The target was a BON domain-containing protein from Acidimicrobiales.

Target sequence: MRYEIHVDERIGASSSEWFDGMHITSGSEGTTIAGDVADQSALHGLLDRVRDFGLTVVSVTRVDPDPKERS

Starting antibody Fv, numbered sequentially along each chain: VH: QVQLQQSGAEVKKPGSSVKVSCKASGGSVNRGVVSWVRQAPGQGLEWMGGIIRTRGTANYAQKFQGRVTITADESTSTAYMELSSLRSEDTAVYYCAQPRLTDLFNDYWGKGTLVTVSS VL: SYVLTQPPSASGTPGQRVAISCSGSNSKVLSRGVHWYQQLPGAAPKLLIYSNNKRPSGVPDRFSGSNSGTSASLAISRLQSEDEADYYCAAYGDNPSVMVFGGGTKVTVL

Here is the predicted structure of the unmutated complex.
């Protein structure tokens, strides 16, 4: 499943390896960390990493609203 | 602009304790993670321990278990490392390090705090 | 239980290439990525290479890194007198506050 995690802080794409290599997009409204997440354990691991760096979670969104079986 | 400001040099007697502070200032410092590293004269870098503020507990190198306590005060953006039962081989420069906000692999280091242990 | 091992010294003349090895005590320590710090005399360490081969902004391209899985290497091409420093390899644990350093390599420019 694809997820988007939005945080208030601006973090650069160079930090992606702390977040399992997920895609990082930064702008004036903060940062989106996005990509495929294997399971709920992986999702919680990403959120734990966000918390470890003291980042402020704005939203966690699953972005595939249609039930499609993709890798 | 951005500084990890460490407390000043100290001269200590064997058997005593030292508490070194590390205050982060500026908007580009990530305050969630602090690492403490020391360097004895002519020696290499030695990780002592670190803290993740949101977890409230620290991790310590086995060598320092029982003698080191790392804490953080979120309200002042200050981390502390306390080393007890000091010996002459604890004479070293003590550094703090914290990630940059915008590049979490790149870090800021304090200038170091010289602790000298002598009778 | 992680140990990173480096040669204690390396040397070269200006314009030459110097390489510094970093080997891990177990098969997993290098697979997490290796980072390199430069420490100029009297200064705090500065990140030079991260995640095996990536340079922070401002680090010259004559510094490069690699990781073969059993050994990592830092290379300094076109060696200059200001490259005379101590160099440390480092790795993070799963916990970002946990680090391990190699013993350091003193680079001398002859």

All structures and outcomes here were predicted rather than measured, and real binding may differ.

The first variant was light-chain D94G, in CDR-L3, where Asp94 hydrogen-bonded through its backbone to target Arg49. The mutation was predicted to boost affinity, and this became the running best. Gly94 only grazed Arg49, so the contacts did not explain the gain; the loop may have benefited from a freer backbone.

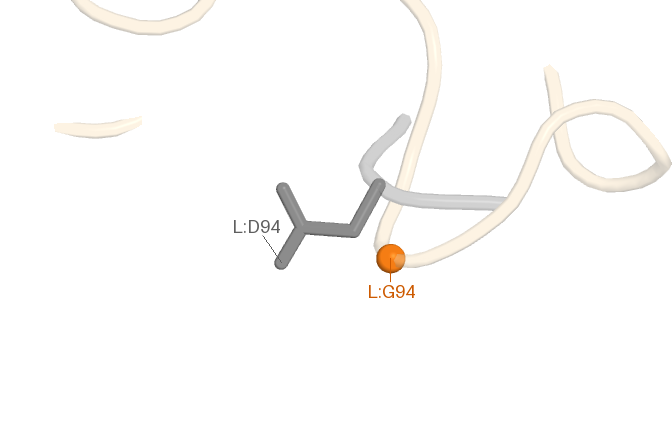
Light-chain D94G, with the old side chain gray and the new orange; target residues, blue in other close-ups, are too distant to appear. Throughout, dashed lines are the polar contacts of just the one model drawn; the text goes by what most predictions agree on, which may be fewer bonds.

Heavy-chain R55F replaced a CDR-H2 arginine that formed salt bridges with target Asp48 and Asp52 and hydrogen-bonded to the Asp48 backbone. Adding it was expected to make binding much weaker. The antibody could not be placed reliably, probably because phenylalanine offered this acidic helix neither charge nor a hydrogen bond.

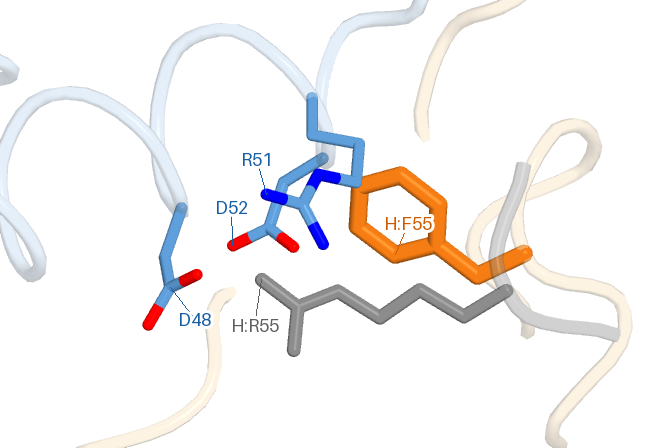
Heavy-chain R55F, overlaid on the earlier pose, with target Asp48, Arg51 and Asp52.

Heavy-chain L101R+D103L changed CDR-H3, where Leu101 lay against target Glu9 and Asp103 hydrogen-bonded to target Ser14. The modelled interface was far less stable. Arg101 still met Glu9, but Leu103 found no lasting partner, and heavy-chain Arg55, Pro99 and Leu104 lost contacts too. The loop may have shifted, though neither mutation could be blamed alone.

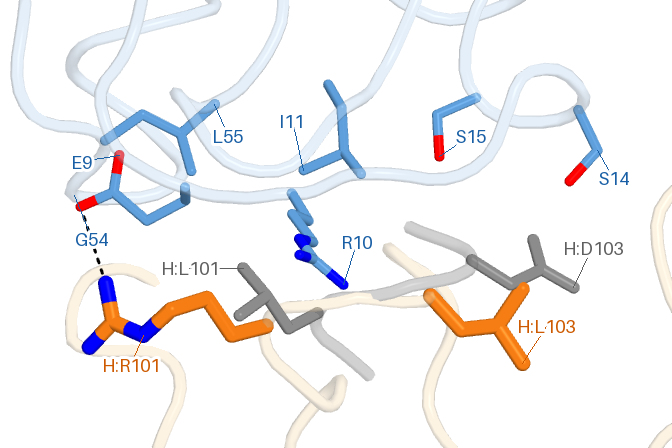
Heavy-chain L101R+D103L near target Glu9, Arg10, Ser14 and Ser15.

Heavy-chain L101F+F105A enlarged the leucine beside target Glu9 and removed a ring that rested on target Ser15, Glu17 and Trp18. The pair severely compromised predicted affinity. No dependable binding geometry emerged; lost aromatic packing and crowding at position 101 were both possible causes.

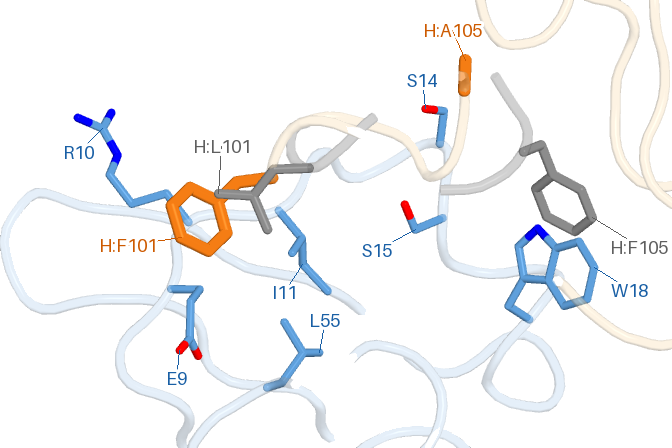
Heavy-chain L101F+F105A near target Glu9, Ser15 and Trp18.

Heavy-chain N30S+R55Y+D103N altered Asn30 in CDR-H1, which had no consistent contact in the running best, along with the partners of target Asp48 and Asp52 (Arg55) and target Ser14 (Asp103). Adding these was expected to weaken binding greatly. The complex was too uncertain to read contacts from or to assign a cause.

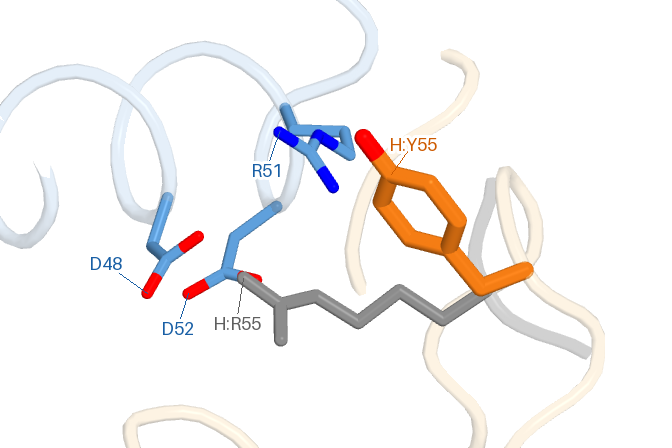
Heavy-chain R55Y, overlaid on the earlier pose, with target Asp48, Arg51 and Asp52.

Heavy-chain R55Y+T102E replaced the same salt-bridging arginine together with Thr102, whose backbone paired with that of target Gly12. The predicted interface was more stable, and both mutations joined the running best. Tyr55 lay against target Arg51 and Asp52 and hydrogen-bonded to Arg51, while Glu102 kept the Gly12 bond. Tyrosine may suit this mixed-charge patch by combining a ring with a polar tip, but it had just failed in other company, so it could not take the credit alone.

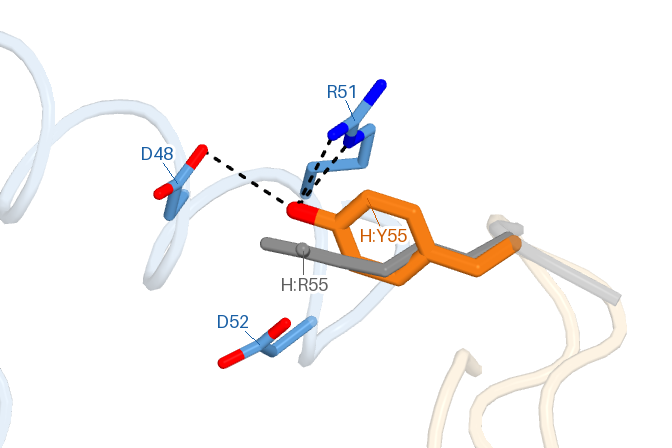
Heavy-chain R55Y with target Asp48, Arg51 and Asp52.

Heavy-chain P99Y+L101W came with light-chain P96Y. Both prolines touched target Phe53, the light-chain one also meeting target Trp18, Arg49 and Asp52, while Leu101 touched target Glu9. The mutations sharply compromised predicted affinity. The antibody had no convincing placement, suggesting that the bulky rings did not fit or that the loops needed their prolines.

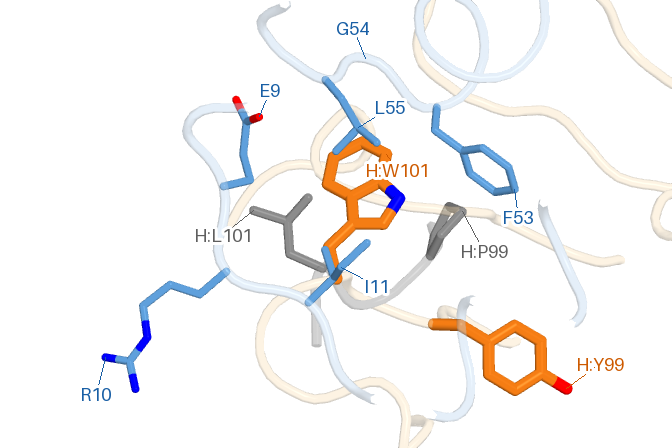
Heavy-chain P99Y+L101W near target Glu9, Ile11 and Phe53.

Heavy-chain L104F changed a CDR-H3 leucine nestled among target Ile11, Ser15, Phe19 and Phe53, with backbone hydrogen bonds to Ser15 and Trp18. Adding it was expected to make binding far weaker. Phe104 retained only Ile11, and heavy-chain Leu101 and Phe105 and light-chain Tyr50 lost packing as well. The ring probably could not sit where leucine had, and displaced its neighbours.

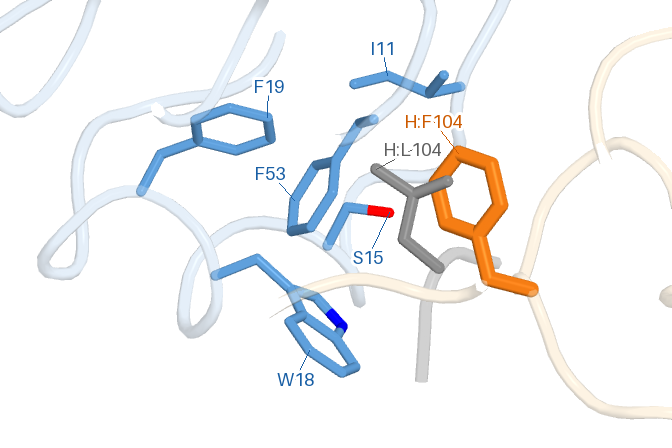
Heavy-chain L104F among target Ile11, Ser15, Trp18, Phe19 and Phe53.

Heavy-chain E102S shortened the residue whose backbone bonded to target Gly12. The computed interface was much less stable. Ser102 lost that bond and merely brushed target Gly12, Ser14 and Ser15. Since threonine and glutamate had both supported the bond, the side chain may help hold the backbone in register.

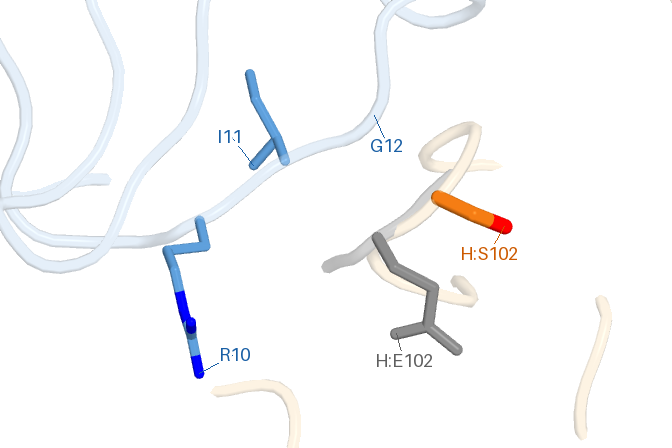
Heavy-chain E102S beside target Arg10, Ile11 and Gly12.

Heavy-chain L104F was then paired with light-chain Y92V, changing the leucine in the target's hydrophobic pocket and a tyrosine lying on target Trp18. The mutations badly compromised predicted affinity. Phe104 reached target Ile11, Ser15, Phe53 and Leu55, and Val92 still met Trp18, but the backbone bonds of position 104 were gone, as was the bond from heavy-chain Asp103 to target Ser14. Hydrophobic contact apparently could not make up for them.

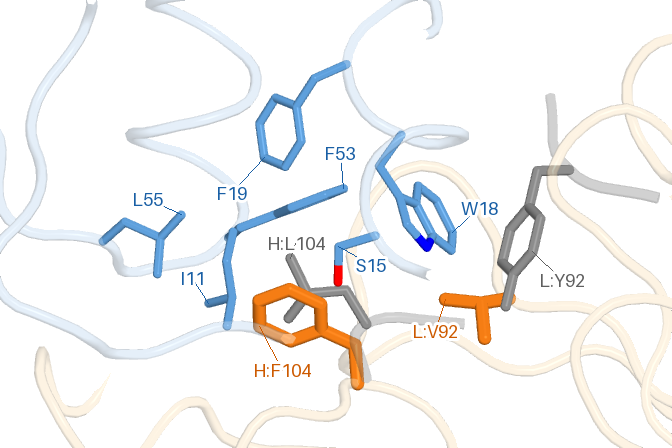
Heavy-chain L104F and light-chain Y92V with target Ile11, Trp18, Phe53 and Leu55.

Heavy-chain Y55E+L104Y replaced the tyrosine on target Arg51 and Asp52, and the pocket leucine. Adding both was expected to loosen binding greatly. No trustworthy complex resulted. Glutamate may have been repelled by the target's nearby aspartates, and tyrosine may have overfilled the pocket.

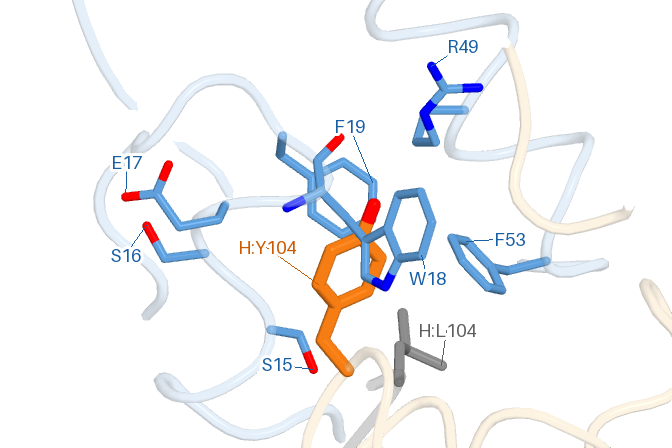
Heavy-chain L104Y, overlaid on the earlier pose, near target Ser15, Trp18, Phe19 and Phe53.

Heavy-chain L104Y alone changed just the leucine contacting target Ile11, Ser15, Phe19 and Phe53. The modelled interface was far less stable. Placement was again uncertain, so this mutation was enough by itself, probably because a large, polar-tipped ring suited the pocket poorly.

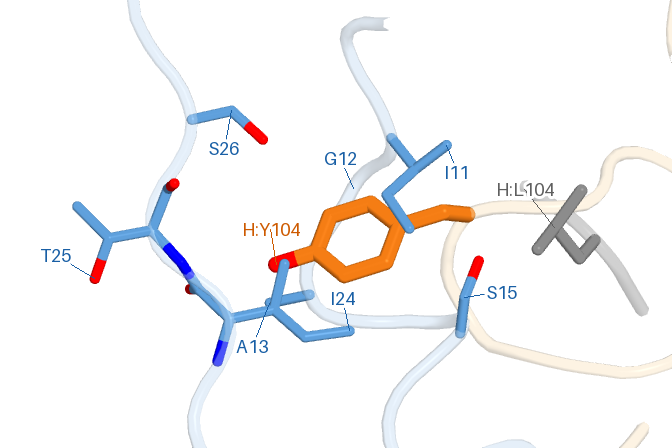
Heavy-chain L104Y, overlaid on the earlier pose, near target Ile11, Gly12 and Ser15.

Heavy-chain N30S+D103N came with light-chain N95S. Asn30 had grazed target Phe53, Asp103 had bonded to target Ser14, and Asn95 had skimmed target Arg49 and Asp52. The mutations boosted predicted affinity, and all entered the running best. Ser30 hydrogen-bonded to the Phe53 backbone, Asn103 rested against Ser14, and Ser95 stayed peripheral. Heavy-chain Leu101 gained a backbone bond to target Gly12, and light-chain Tyr50 a hydrogen bond to Ser14, suggesting a better-seated interface, though no single mutation could be credited. The heavy-chain pair had fared badly alongside R55Y before Glu102 and Ser95 were present, so context seemed to matter.

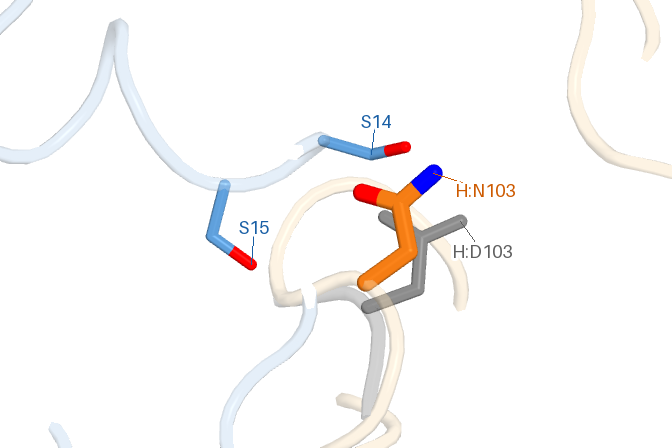
Heavy-chain D103N beside target Ser14 and Ser15.

Heavy-chain Y55P was combined with light-chain S51T+P96R. Tyr55 by now hydrogen-bonded to target Asp52 and the Asp48 backbone, Ser51 just reached target Glu17, and Pro96 sat against target Trp18, Arg49, Asp52 and Phe53. Adding these was expected to make binding weaker. Pro55 kept only its contact with target Arg51, Arg96 kept only Trp18 and Phe53, and Thr51 changed little. Light-chain Gly94 also lost a backbone bond to Arg49. A looser grip on that helix was the likely cost.

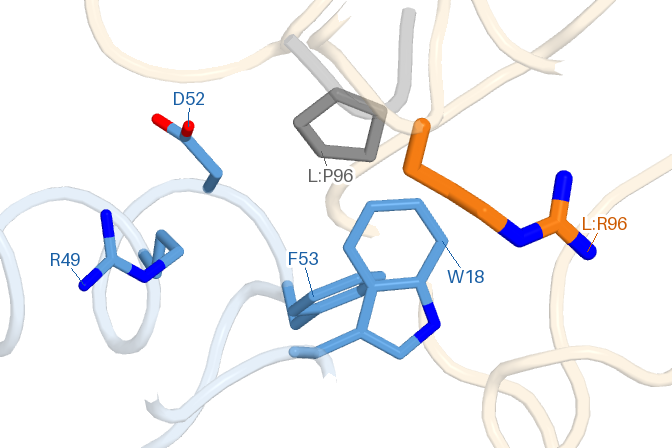
Light-chain P96R with target Trp18, Arg49, Asp52 and Phe53.

Light-chain S95D changed a serine in glancing contact with target Arg49. The predicted interface was about as stable as before, and the running best kept serine. Asp95 only skimmed target Arg49 and Asp52, probably too loosely for its charge to matter.

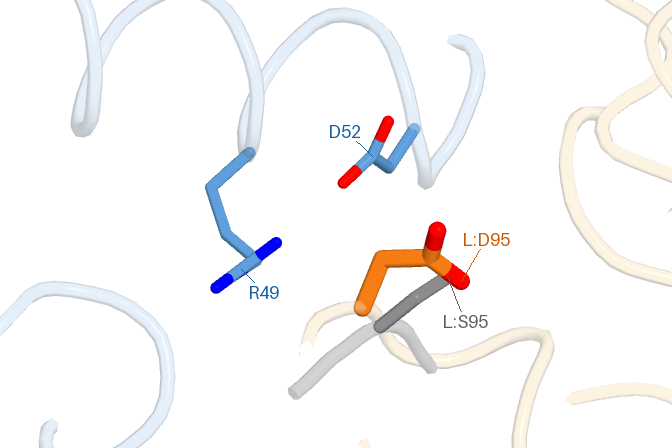
Light-chain S95D near target Arg49 and Asp52.

Heavy-chain L104Y was tried on the updated running best, where Leu104 touched target Ser15, Phe19 and Phe53 and kept its backbone bonds. The mutation severely compromised predicted affinity. No reliable arrangement was found, suggesting that the changes elsewhere had made no room for tyrosine.

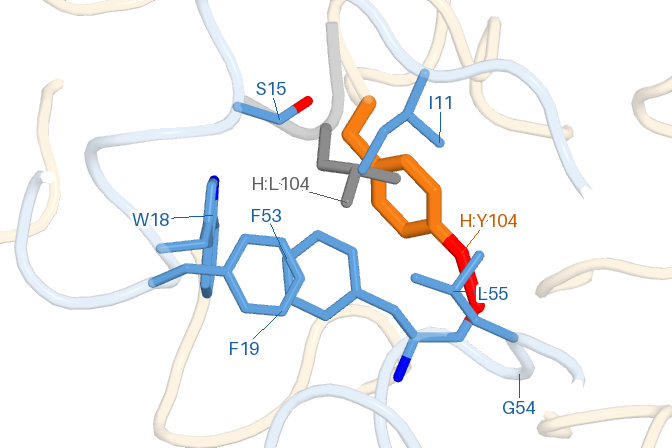
Heavy-chain L104Y among target Ile11, Ser15, Trp18, Phe19 and Phe53.

Heavy-chain R31H+N103P+L104N changed an arginine at the edge of target Phe53 and Gly54, the asparagine on target Ser14, and the pocket leucine. Adding them was expected to make binding far weaker. The contacts could not be resolved with confidence. Proline may have distorted CDR-H3, and Asn104 would have put a polar amide in a greasy site.

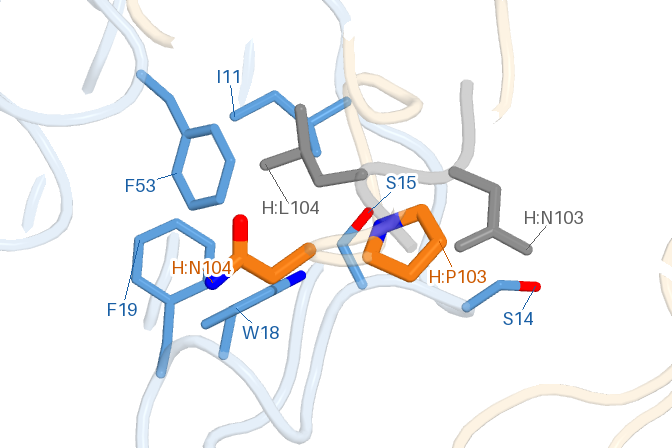
Heavy-chain N103P+L104N, overlaid on the earlier pose, near target Ser14, Ser15, Phe19 and Phe53.

The best design overall carried heavy-chain N30S+R55Y+T102E+D103N and light-chain D94G+N95S. Its interface was modelled confidently, and it was predicted to bind far better than the start.

Its sequence: VH: QVQLQQSGAEVKKPGSSVKVSCKASGGSVSRGVVSWVRQAPGQGLEWMGGIIRTYGTANYAQKFQGRVTITADESTSTAYMELSSLRSEDTAVYYCAQPRLENLFNDYWGKGTLVTVSS VL: SYVLTQPPSASGTPGQRVAISCSGSNSKVLSRGVHWYQQLPGAAPKLLIYSNNKRPSGVPDRFSGSNSGTSASLAISRLQSEDEADYYCAAYGGSPSVMVFGGGTKVTVL

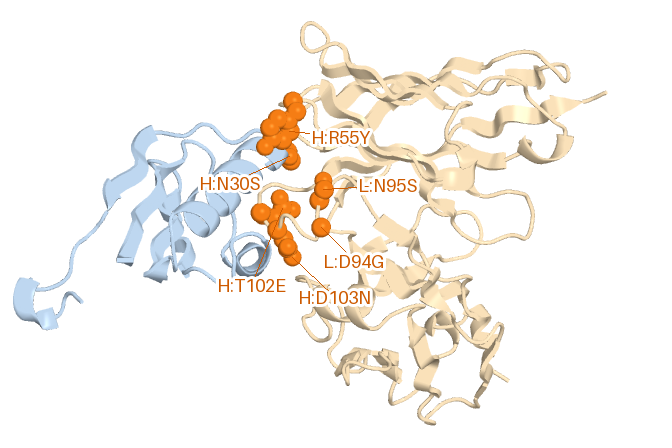
The final complex, with the target pale blue, the binder pale orange and side chains differing from the start as orange spheres.

The predictions favored a binder anchored by heavy-chain Leu104, its side chain against target Phe19 and Phe53 and its backbone bonded to Ser15 and Trp18. Around it, they favored heavy-chain Leu101 and Glu102 pairing with the backbone of target Gly12, and heavy-chain Asn103 and light-chain Tyr50 at target Ser14. Target Trp18 and Phe53 were best covered by aromatics at heavy-chain 105 and light-chain 92 and compact prolines at heavy-chain 99 and light-chain 96, although these were only ever changed in combinations. Along the target helix from Asp48 to Phe53, the preference was for hydrogen-bonding side chains, namely heavy-chain Tyr55, Thr54 and Ser30, with glycine at light-chain 94 and some latitude at 95. The predictions disfavored aromatic rings at heavy-chain 104, serine at 102 and phenylalanine at 55, as well as combinations that put bulky residues in place of the prolines.